# Binder notebook: a 72-residue minibinder against thioesterase PaaD

Target, thioesterase PaaD: MSTGSITAREMFDADQASQALGIEISELAPGSATVTVTVGETMVNGHGITHGGYVFLLADTAFALACNGYEDSAVAARADIRFLRPTRLGDTLTAVATEKARGGRSGIYDVTVRNGNTVVAEFRGDSRTITR

Starting binder: SSEEEFEKLLEQLKELNPEDFEEFYNFFKEDFKEGIEEGDTEYNTEEQLKEFEEFYEEFKKENPEFFKELEQ

Backbone model:
Amino acid sequence: MSTGSITAREMFDADQASQALGIEISELAPGSATVTVTVGETMVNGHGITHGGYVFLLADTAFALACNGYEDSAVAARADIRFLRPTRLGDTLTAVATEKARGGRSGIYDVTVRNGNTVVAEFRGDSRTITR
Amino acid sequence: SSEEEFEKLLEQLKELNPEDFEEFYNFFKEDFKEGIEEGDTEYNTEEQLKEFEEFYEEFKKENPEFFKELEQ
């Protein structure tokens, strides 16, 4: 477990949506996070293709962890995602969030979602620091 | 101090994201302005925005090779 991320860990431990999907943290530090999930039956359509909303949620979880690795809490102010490849039941997806810049009340984060070595989505989030 | 925060931000942009430097600088400048308009005085004041813009101009004068490369 990375040091300096106690608030982010506490936030994640209370995140029932992520817990219910089986999202796990594999790396956590201020400004960065790696999370994984295995695509389950509740996440796919009738063709076994992952609903994009779950890919978004995985990336958003990584983003939230990365931006909450500091003393002040942060929330999403804006996020967007580009879906590049479909994923399917049984795939294990890895989302890596990286801080691009942080200043004042805001931060910019990129999250790359991979299925093995294949990039399946790119996500960008803008964080907003919450004061008191 | 706000000068220390601005220097740290600009150095981060230069070191970590040189290709996107101007885009991210403009993002933070506009974010400061928006915060002032929204009354977020803890993080953003007109004095801080003015200091940020002045520091940016000084930063450009002191890093001419970096900004020359950005125009490529």

## The site and the starting contacts

PaaD is a thioesterase linked to bacterial phenylacetate breakdown. Every structure and every outcome below comes from computation; nothing here has been measured.

The binder lies against target strands carrying Lys100, Ala101, Arg102, Gly103, Ser106, Ile108, Arg124, Asp126 and Arg128, with target Arg105 and Thr131 in nearby loops. This surface is mostly basic, with a small greasy patch around Ala101 and Ile108.

In the starting model, Phe24, Phe27 and Phe28 of binder helix 2 cover that patch. Acids surround them: Glu23 pairs with target Arg124, Asp31 and Asp40 with Arg105, and Glu38 with Arg105 and Arg128. Asn17, in the loop between helices 1 and 2, hydrogen-bonds to Lys100, and Tyr43, in the loop after helix 2, rests on Thr131. Each step edits the incumbent, the best design so far.

## Step 1: L13E/E34D

L13E on helix 1 and E34D on helix 2 are together predicted to be deleterious. In the incumbent, Leu13 lightly touches target Ala101 and Glu34 grazes Arg105. The variant has no reliably modelled pose, so its new contacts can't be read. A likely problem is the charge Glu13 brings close to a small nonpolar residue. The starting design remains the incumbent.

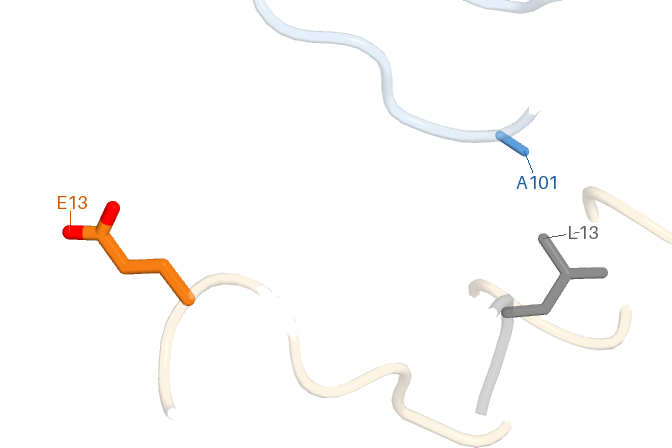
Close-up of L13E laid onto the earlier design's pose, with the old side chain gray, the new one orange and target Ala101 blue. Only one of the repeated predictions is pictured each time, with dashes for its possible hydrogen bonds; some don't hold up in repeat predictions, and the text doesn't count them.

## Step 2: L9E/F27N

L9E on helix 1 is paired with F27N on helix 2, and the calculation disfavors the pair. Leu9 lightly touches target Ala101, Arg102 and Gly103, while Phe27 covers Ser106, Ile108 and Asp126. The model doesn't place the variant with confidence. Both edits swap a greasy side chain for a polar one, which probably costs nonpolar contact, but the two losses can't be separated. The incumbent stands.

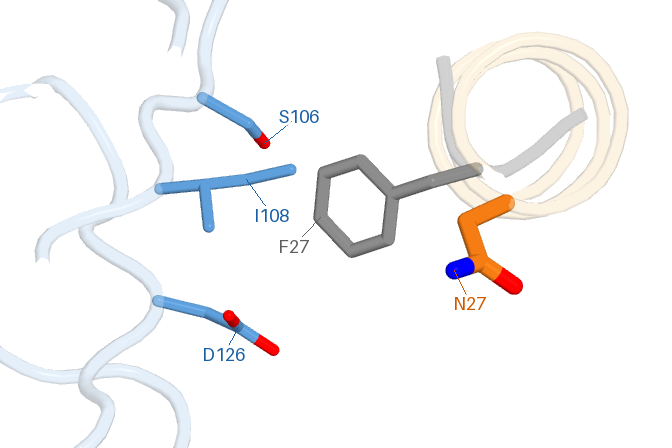
Close-up of F27N laid onto the earlier design's pose, with target Ser106, Ile108 and Asp126.

## Step 3: F55L

F55L, a single edit on helix 3, is inferior by the score. Phe55 has no steady contact with the target, and the variant's pose is uncertain, so the interface doesn't explain the result. Phe55 may instead support the binder's own packing, though the contacts can't show that. The incumbent is unchanged.

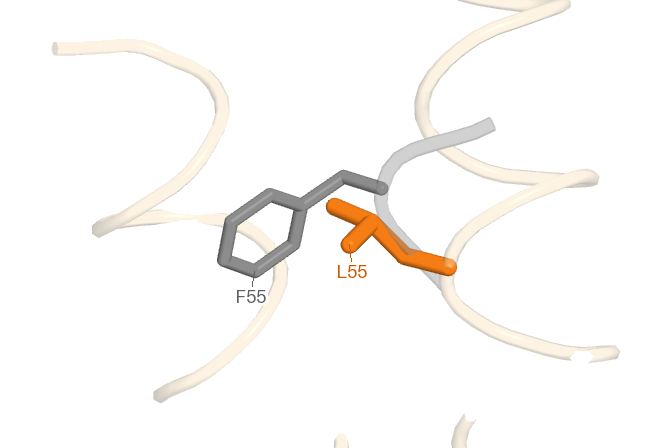
Close-up of F55L, with no target residue close enough to be drawn.

## Step 4: Q12T/E38Q

With Q12T on helix 1 and E38Q on helix 2, predicted affinity is lower. Gln12 only brushes target Arg102, but Glu38 forms salt bridges with Arg105 and Arg128. No trustworthy pose emerges for the variant. Gln38 is neutral and can't form those salt bridges, a plausible contributor, although Q12T may also matter. The incumbent is kept.

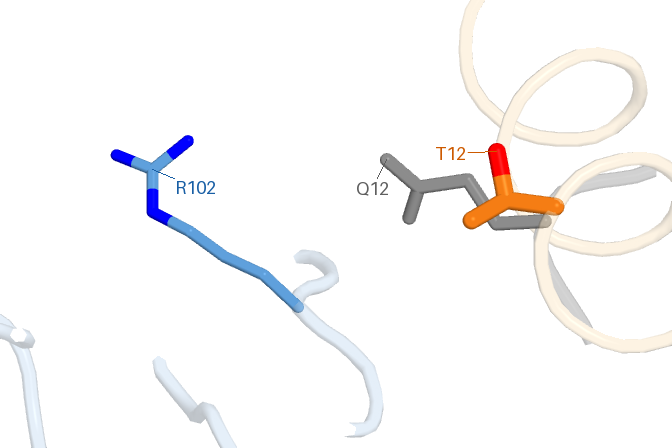
Close-up of Q12T laid onto the earlier design's pose, with target Arg102.

## Step 5: L13Y/F27I

L13Y and F27I, on helices 1 and 2, are computed to be unfavorable as a pair. Phe27 starts out against target Ser106, Ile108 and Asp126, and Leu13 lightly against Ala101. The new contacts are too uncertain to interpret. Ile27 stays greasy but loses the aromatic ring, so greasiness alone may not be enough there; Tyr13 could equally be at fault. The incumbent carries on.

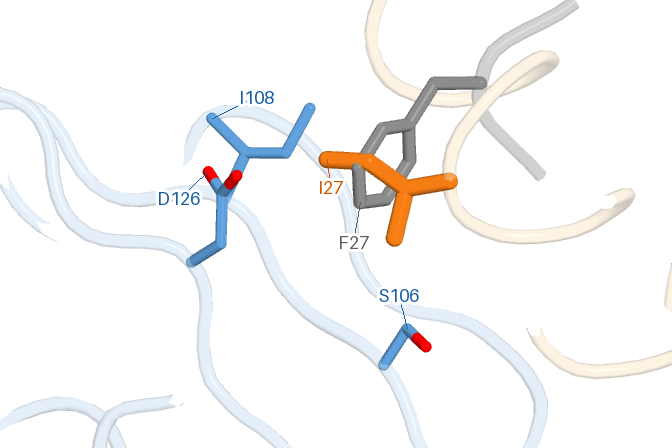
Close-up of F27I, with target Ser106, Ile108 and Asp126.

## Step 6: L9D/N17Y

L9D on helix 1 and N17Y in the following loop are predicted to be deleterious together. The incumbent's Leu9 makes light contact with target Ala101, Arg102 and Gly103, and its Asn17 hydrogen-bonds to Lys100, including the backbone. Neither replacement has a dependable modelled position. Asp9 could in principle attract Arg102, but it gives up a nonpolar side chain beside Ala101, which may cost more. The incumbent holds.

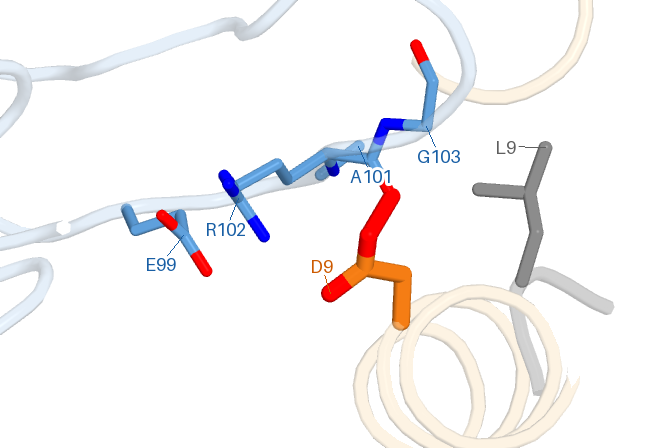
Close-up of L9D, with target Glu99, Ala101, Arg102 and Gly103.

## Step 7: N17S

N17S, alone in the loop between helices 1 and 2, is strongly favored by the calculation, a large gain. Yet Ser17 has no steady target contact: the hydrogen bonds and packing of Asn17 on target Lys100 are gone. Elsewhere, Lys8 now pairs with Glu99, Asp20 pairs with Arg124, and Leu9 packs on Arg102. The smaller side chain may allow a better overall fit, though the contacts don't prove it. The N17S design becomes the incumbent.

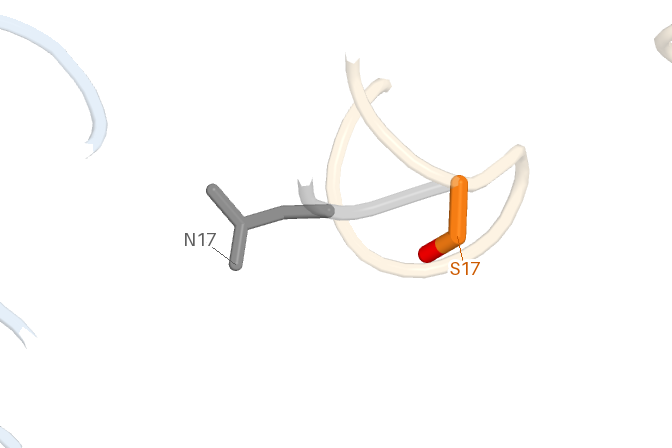
Close-up of N17S with the old binder laid onto the new pose, and no target residue close enough to be drawn.

## Step 8: L13M/E22V

L13M on helix 1 and E22V on helix 2 are predicted to be beneficial as a pair. Neither new side chain holds a steady target contact; Leu13 had only brushed target Ala101, and Glu22 had touched nothing. Other contacts move: Phe32 packs on Gly104 and Asp40 on Arg105, while Asp31 trades its salt bridge with Arg105 for a hydrogen bond to that residue's backbone. Tyr43 loses Asp72 and Gly104. The direct contacts don't explain the gain or show which edit earns it. Both edits enter the incumbent.

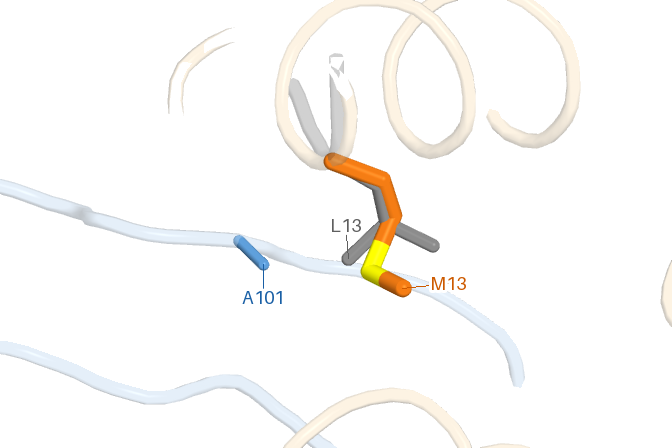
Close-up of L13M, with target Ala101.

## Step 9: F27Y/N44F

F27Y on helix 2 and N44F in the loop after it are jointly inferior by the score. Tyr27 keeps the packing on target Ser106, Ile108 and Asp126 and adds a hydrogen bond to the backbone of Ser127. Phe44 packs on Gly103, where Asn44 packed on Gly104. Meanwhile, Glu5 loses its salt bridge with Arg102, and Phe32 and Asp40 lose packing. Those losses may outweigh the gains, but the blame can't be divided. The incumbent remains.

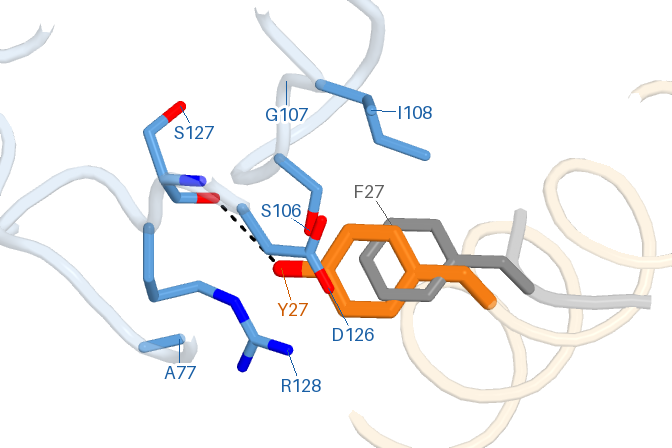
Close-up of F27Y, with target Ala77, Ser106, Gly107, Ile108, Asp126, Ser127 and Arg128.

## Step 10: N44R

N44R, a lone edit in the loop after helix 2, is disfavored by the calculation. Arg44 hydrogen-bonds to the backbone of target Gly103, and Tyr43 gains packing on Gly103 and Gly104. Against that, Glu5 loses its salt bridge with Arg102, and Gln12 and Phe32 lose contacts. Another positive charge near the target's Arg105 is probably unwelcome. The incumbent stays in place.

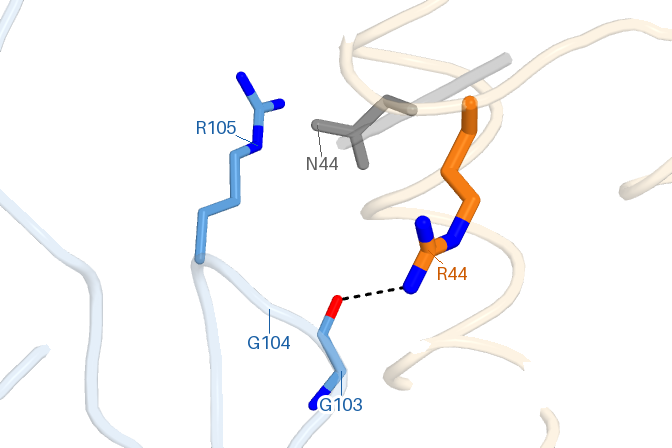
Close-up of N44R, with target Gly103, Gly104 and Arg105.

## Step 11: D40Q/N44E

D40Q and N44E, both in the loop after helix 2, are computed to be unfavorable together. Asp40 had paired with target Arg105; Gln40 only grazes it. Glu44 takes over with a salt bridge and a backbone hydrogen bond to the same arginine. The acid has in effect moved, and with the Glu5–Arg102 salt bridge also lost, the exchange may bring no net gain in charge pairing. The incumbent is retained.

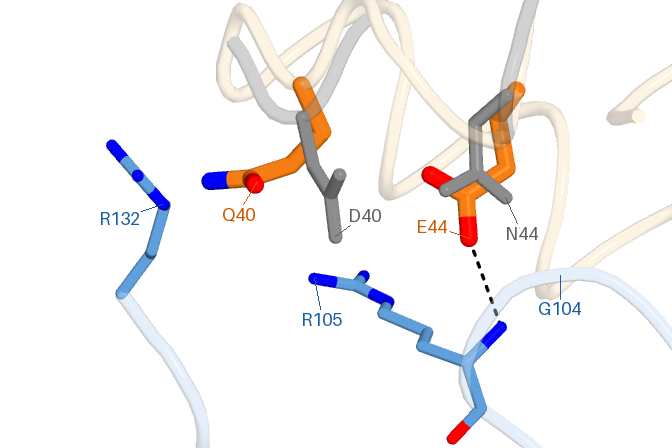
Close-up of N44E and D40Q, with target Gly104, Arg105 and Arg132.

## Step 12: Q12Y/F32S

Q12Y on helix 1 and F32S on helix 2 lower predicted affinity by a large margin. Gln12 had hydrogen-bonded to target Glu99 and the backbone of Arg102; Tyr12 packs on Lys100, Ala101 and Ile108 without those bonds. Ser32 loses the packing of Phe32 on Gly104. The whole pose shifts, and the salt bridges from Lys8 to Glu99 and Glu23 to Arg124 disappear. Lost polar and aromatic contacts both fit the result, with neither edit isolated. The incumbent survives.

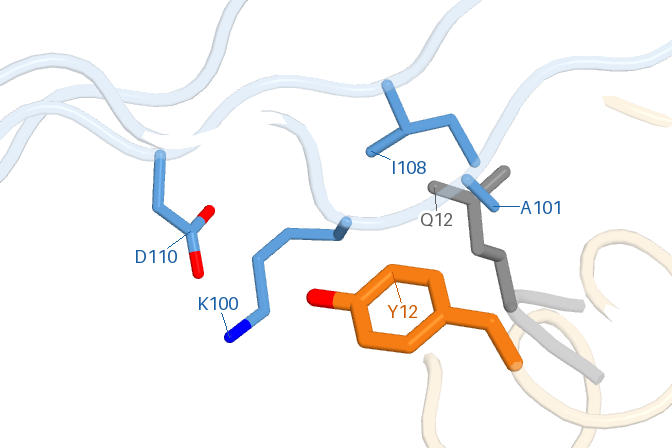
Close-up of Q12Y with the old binder laid onto the new pose, and target Lys100, Ala101, Ile108 and Asp110.

## Step 13: F24K/E38Q

F24K and E38Q, both on helix 2, are predicted to be strongly deleterious. Phe24 packs on target Lys100, Ala101, Ile108 and Arg124, and Glu38 pairs with Arg105. The variant's pose can't be relied on. Lys24 would put a positive charge beside Lys100 and Arg124, so repulsion is a reasonable suspect, while E38Q removes a helpful negative charge. The incumbent is untouched.

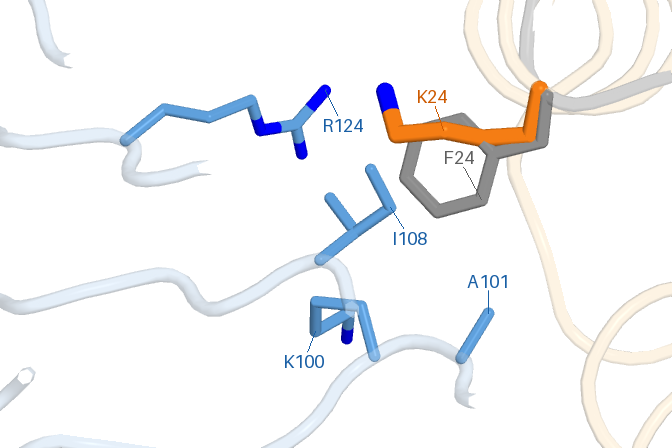
Close-up of F24K, with target Lys100, Ala101, Ile108 and Arg124.

## Step 14: L16M/E38V

L16M, at the start of the loop after helix 1, joins E38V on helix 2, and the pair is far inferior by the score. Leu16 barely reaches target Lys100, whereas Glu38 forms a salt bridge with Arg105. The model settles on no clear placement. Val38 can't pair with an arginine, which probably hurts, though L16M isn't cleared. The incumbent persists.

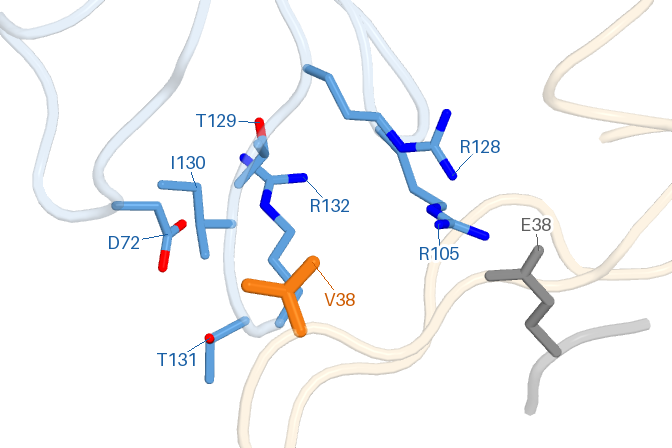
Close-up of E38V laid onto the earlier design's pose, with target Asp72, Arg105, Arg128, Thr129, Ile130, Thr131 and Arg132.

## Step 15: F27L/G35A

F27L and G35A, both on helix 2, are strongly disfavored by the calculation. Leu27 still packs on target Ser106 and Ile108 but loses Asp126. Ala35 grazes Arg105 just as Gly35 did. Glu5 loses its salt bridge with Arg102, and Asp40 and Asn44 lose packing. Leucine's lack of an aromatic ring may leave less contact, but G35A could share the cost. The incumbent continues.

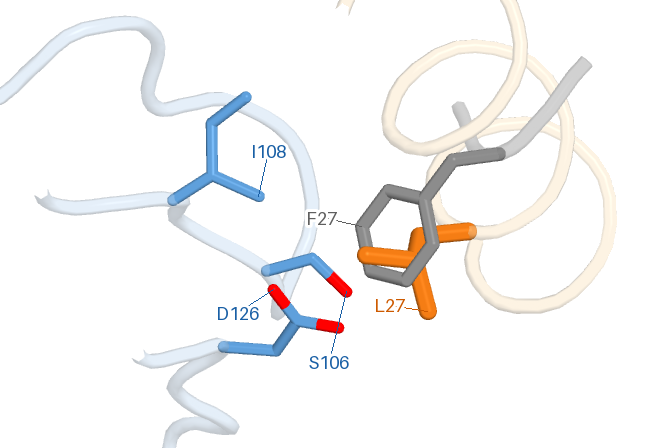
Close-up of F27L, with target Ser106, Ile108 and Asp126.

## Step 16: D20L/E38V

D20L and E38V, near opposite ends of helix 2, are computed to be highly unfavorable together. Asp20 pairs with target Arg124 and Glu38 with Arg105. The variant lacks a confident pose, but neither Leu20 nor Val38 can form a salt bridge. Losing two negative charges against a basic surface is the likely cost, not divisible between them. The incumbent is still the one to beat.

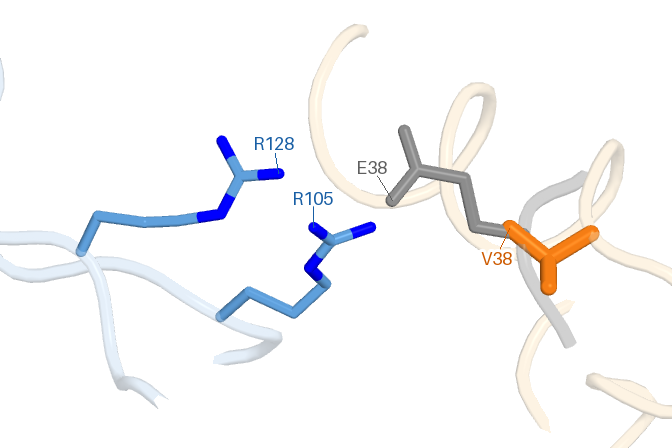
Close-up of E38V laid onto the earlier design's pose, with target Arg105 and Arg128.

## Step 17: G35Q/D40W

G35Q at the end of helix 2 and D40W in the next loop are predicted to be deleterious in combination. Contact actually grows: Gln35 packs on target Gly104 and Arg105, and Trp40 on Arg105 and Thr131. However, Asp40's salt bridge with Arg105 is gone, and Asn44 no longer packs on Gly104. Added bulk may not repay the lost charge pair. The incumbent stays.

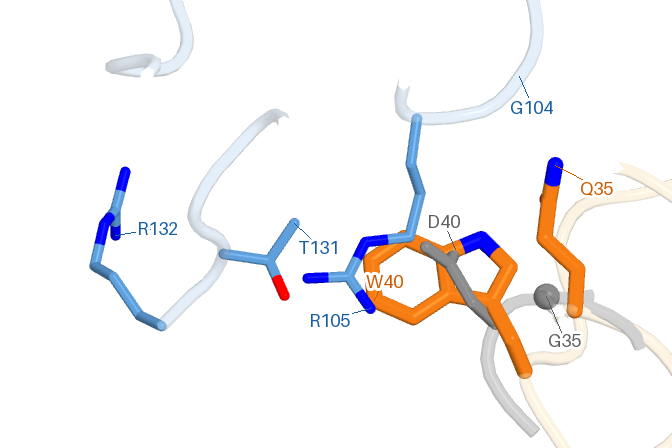
Close-up of D40W and G35Q, with target Gly104, Arg105, Thr131 and Arg132.

## Step 18: E5N/F28Q

E5N on helix 1 and F28Q on helix 2 produce a large drop in predicted affinity. Glu5 pairs with target Arg102 and packs on Gly103; Phe28 covers Ala101, Arg102, Gly103, Ser106 and Ile108. No firm pose is available for the variant. One edit removes a charge and the other a broad aromatic contact, so both probably contribute. The incumbent is not replaced.

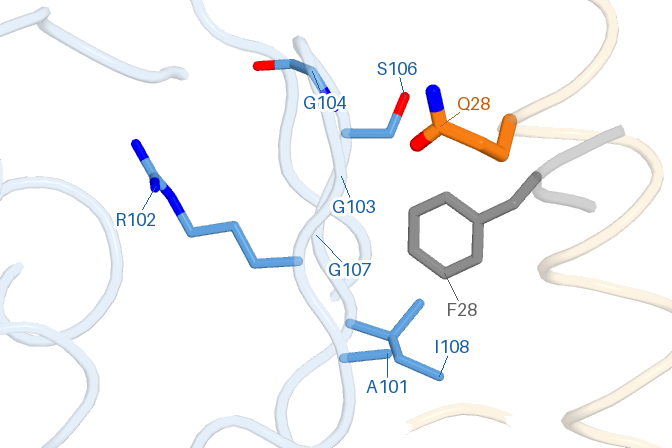
Close-up of F28Q, with target Ala101, Arg102, Gly103, Gly104, Ser106, Gly107 and Ile108.

## Step 19: L9F/N44Y

L9F on helix 1 and N44Y in the loop after helix 2 are together favored by the calculation, a plain gain. Phe9 packs on target Ala101, Arg102 and Gly103, where Leu9 packed only on Arg102. Tyr44 packs on Gly104 and Arg105 and hydrogen-bonds to Arg128 and the backbone of Arg105. Asp31 gains a salt bridge with Arg128, while Phe27 and Phe28 each give up one packing contact. Tyrosine offers both a ring and a polar group, which suits this mixed surface, but the edits' shares are unknown. Both are carried forward.

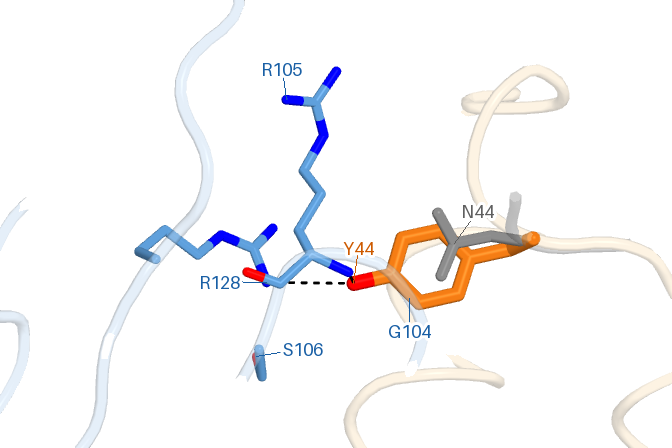
Close-up of N44Y, with target Gly104, Arg105, Ser106 and Arg128.

## The final design

The overall best is the starting binder with L9F/L13M/N17S/E22V/N44Y. It is far superior to the start by the score, and its modelled interface is confident.

Final binder: SSEEEFEKFLEQMKELSPEDFVEFYNFFKEDFKEGIEEGDTEYYTEEQLKEFEEFYEEFKKENPEFFKELEQ

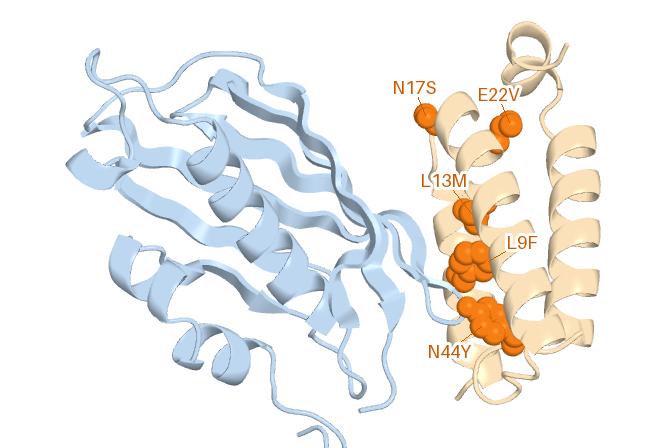
The whole final complex, with the target pale blue, the binder pale orange and the side chains that differ from the start shown as orange spheres.

## What this target wants from a binder

The predictions favor an aromatic core on helix 2. Phe24, Phe27 and Phe28 cover the target's Ala101, Ser106 and Ile108. Asn, Ile, Tyr and Leu at position 27 all score worse, as do Lys at 24 and Gln at 28, though always alongside a second edit. Phe32 adds packing on Gly103, and its one replacement, Ser, also fails in company.

Around that core, the predictions favor acids facing the target's arginines: Asp20 and Glu23 toward Arg124, Asp31 toward Arg128, and Asp40 toward Arg105. Asp20 also sits near the target's Asp110, a possible small cost. Glu38 has no listed contact in the final model, yet every design that neutralizes it scores worse, always with a partner edit. Keeping it is the cautious choice.

On helix 1, position 9 appears to want a greasy side chain: Phe appears in a winning pair, Glu and Asp in losing ones. Gln12 is worth keeping for its hydrogen bonds to Glu99 and the backbone of Arg102. At position 44, Tyr does best, again in a pair; Arg fails alone, while Phe and Glu fail in company.

Not every gain comes from a new contact. Ser17 helps by itself without steadily touching the target, and the benefit of L13M/E22V remains unassigned. F55L, far from the interface, hurts by itself. What to avoid, then, is positive charge near the target's lysine and arginines, polar replacements in the aromatic core, and trading an acid's salt bridge for bulk.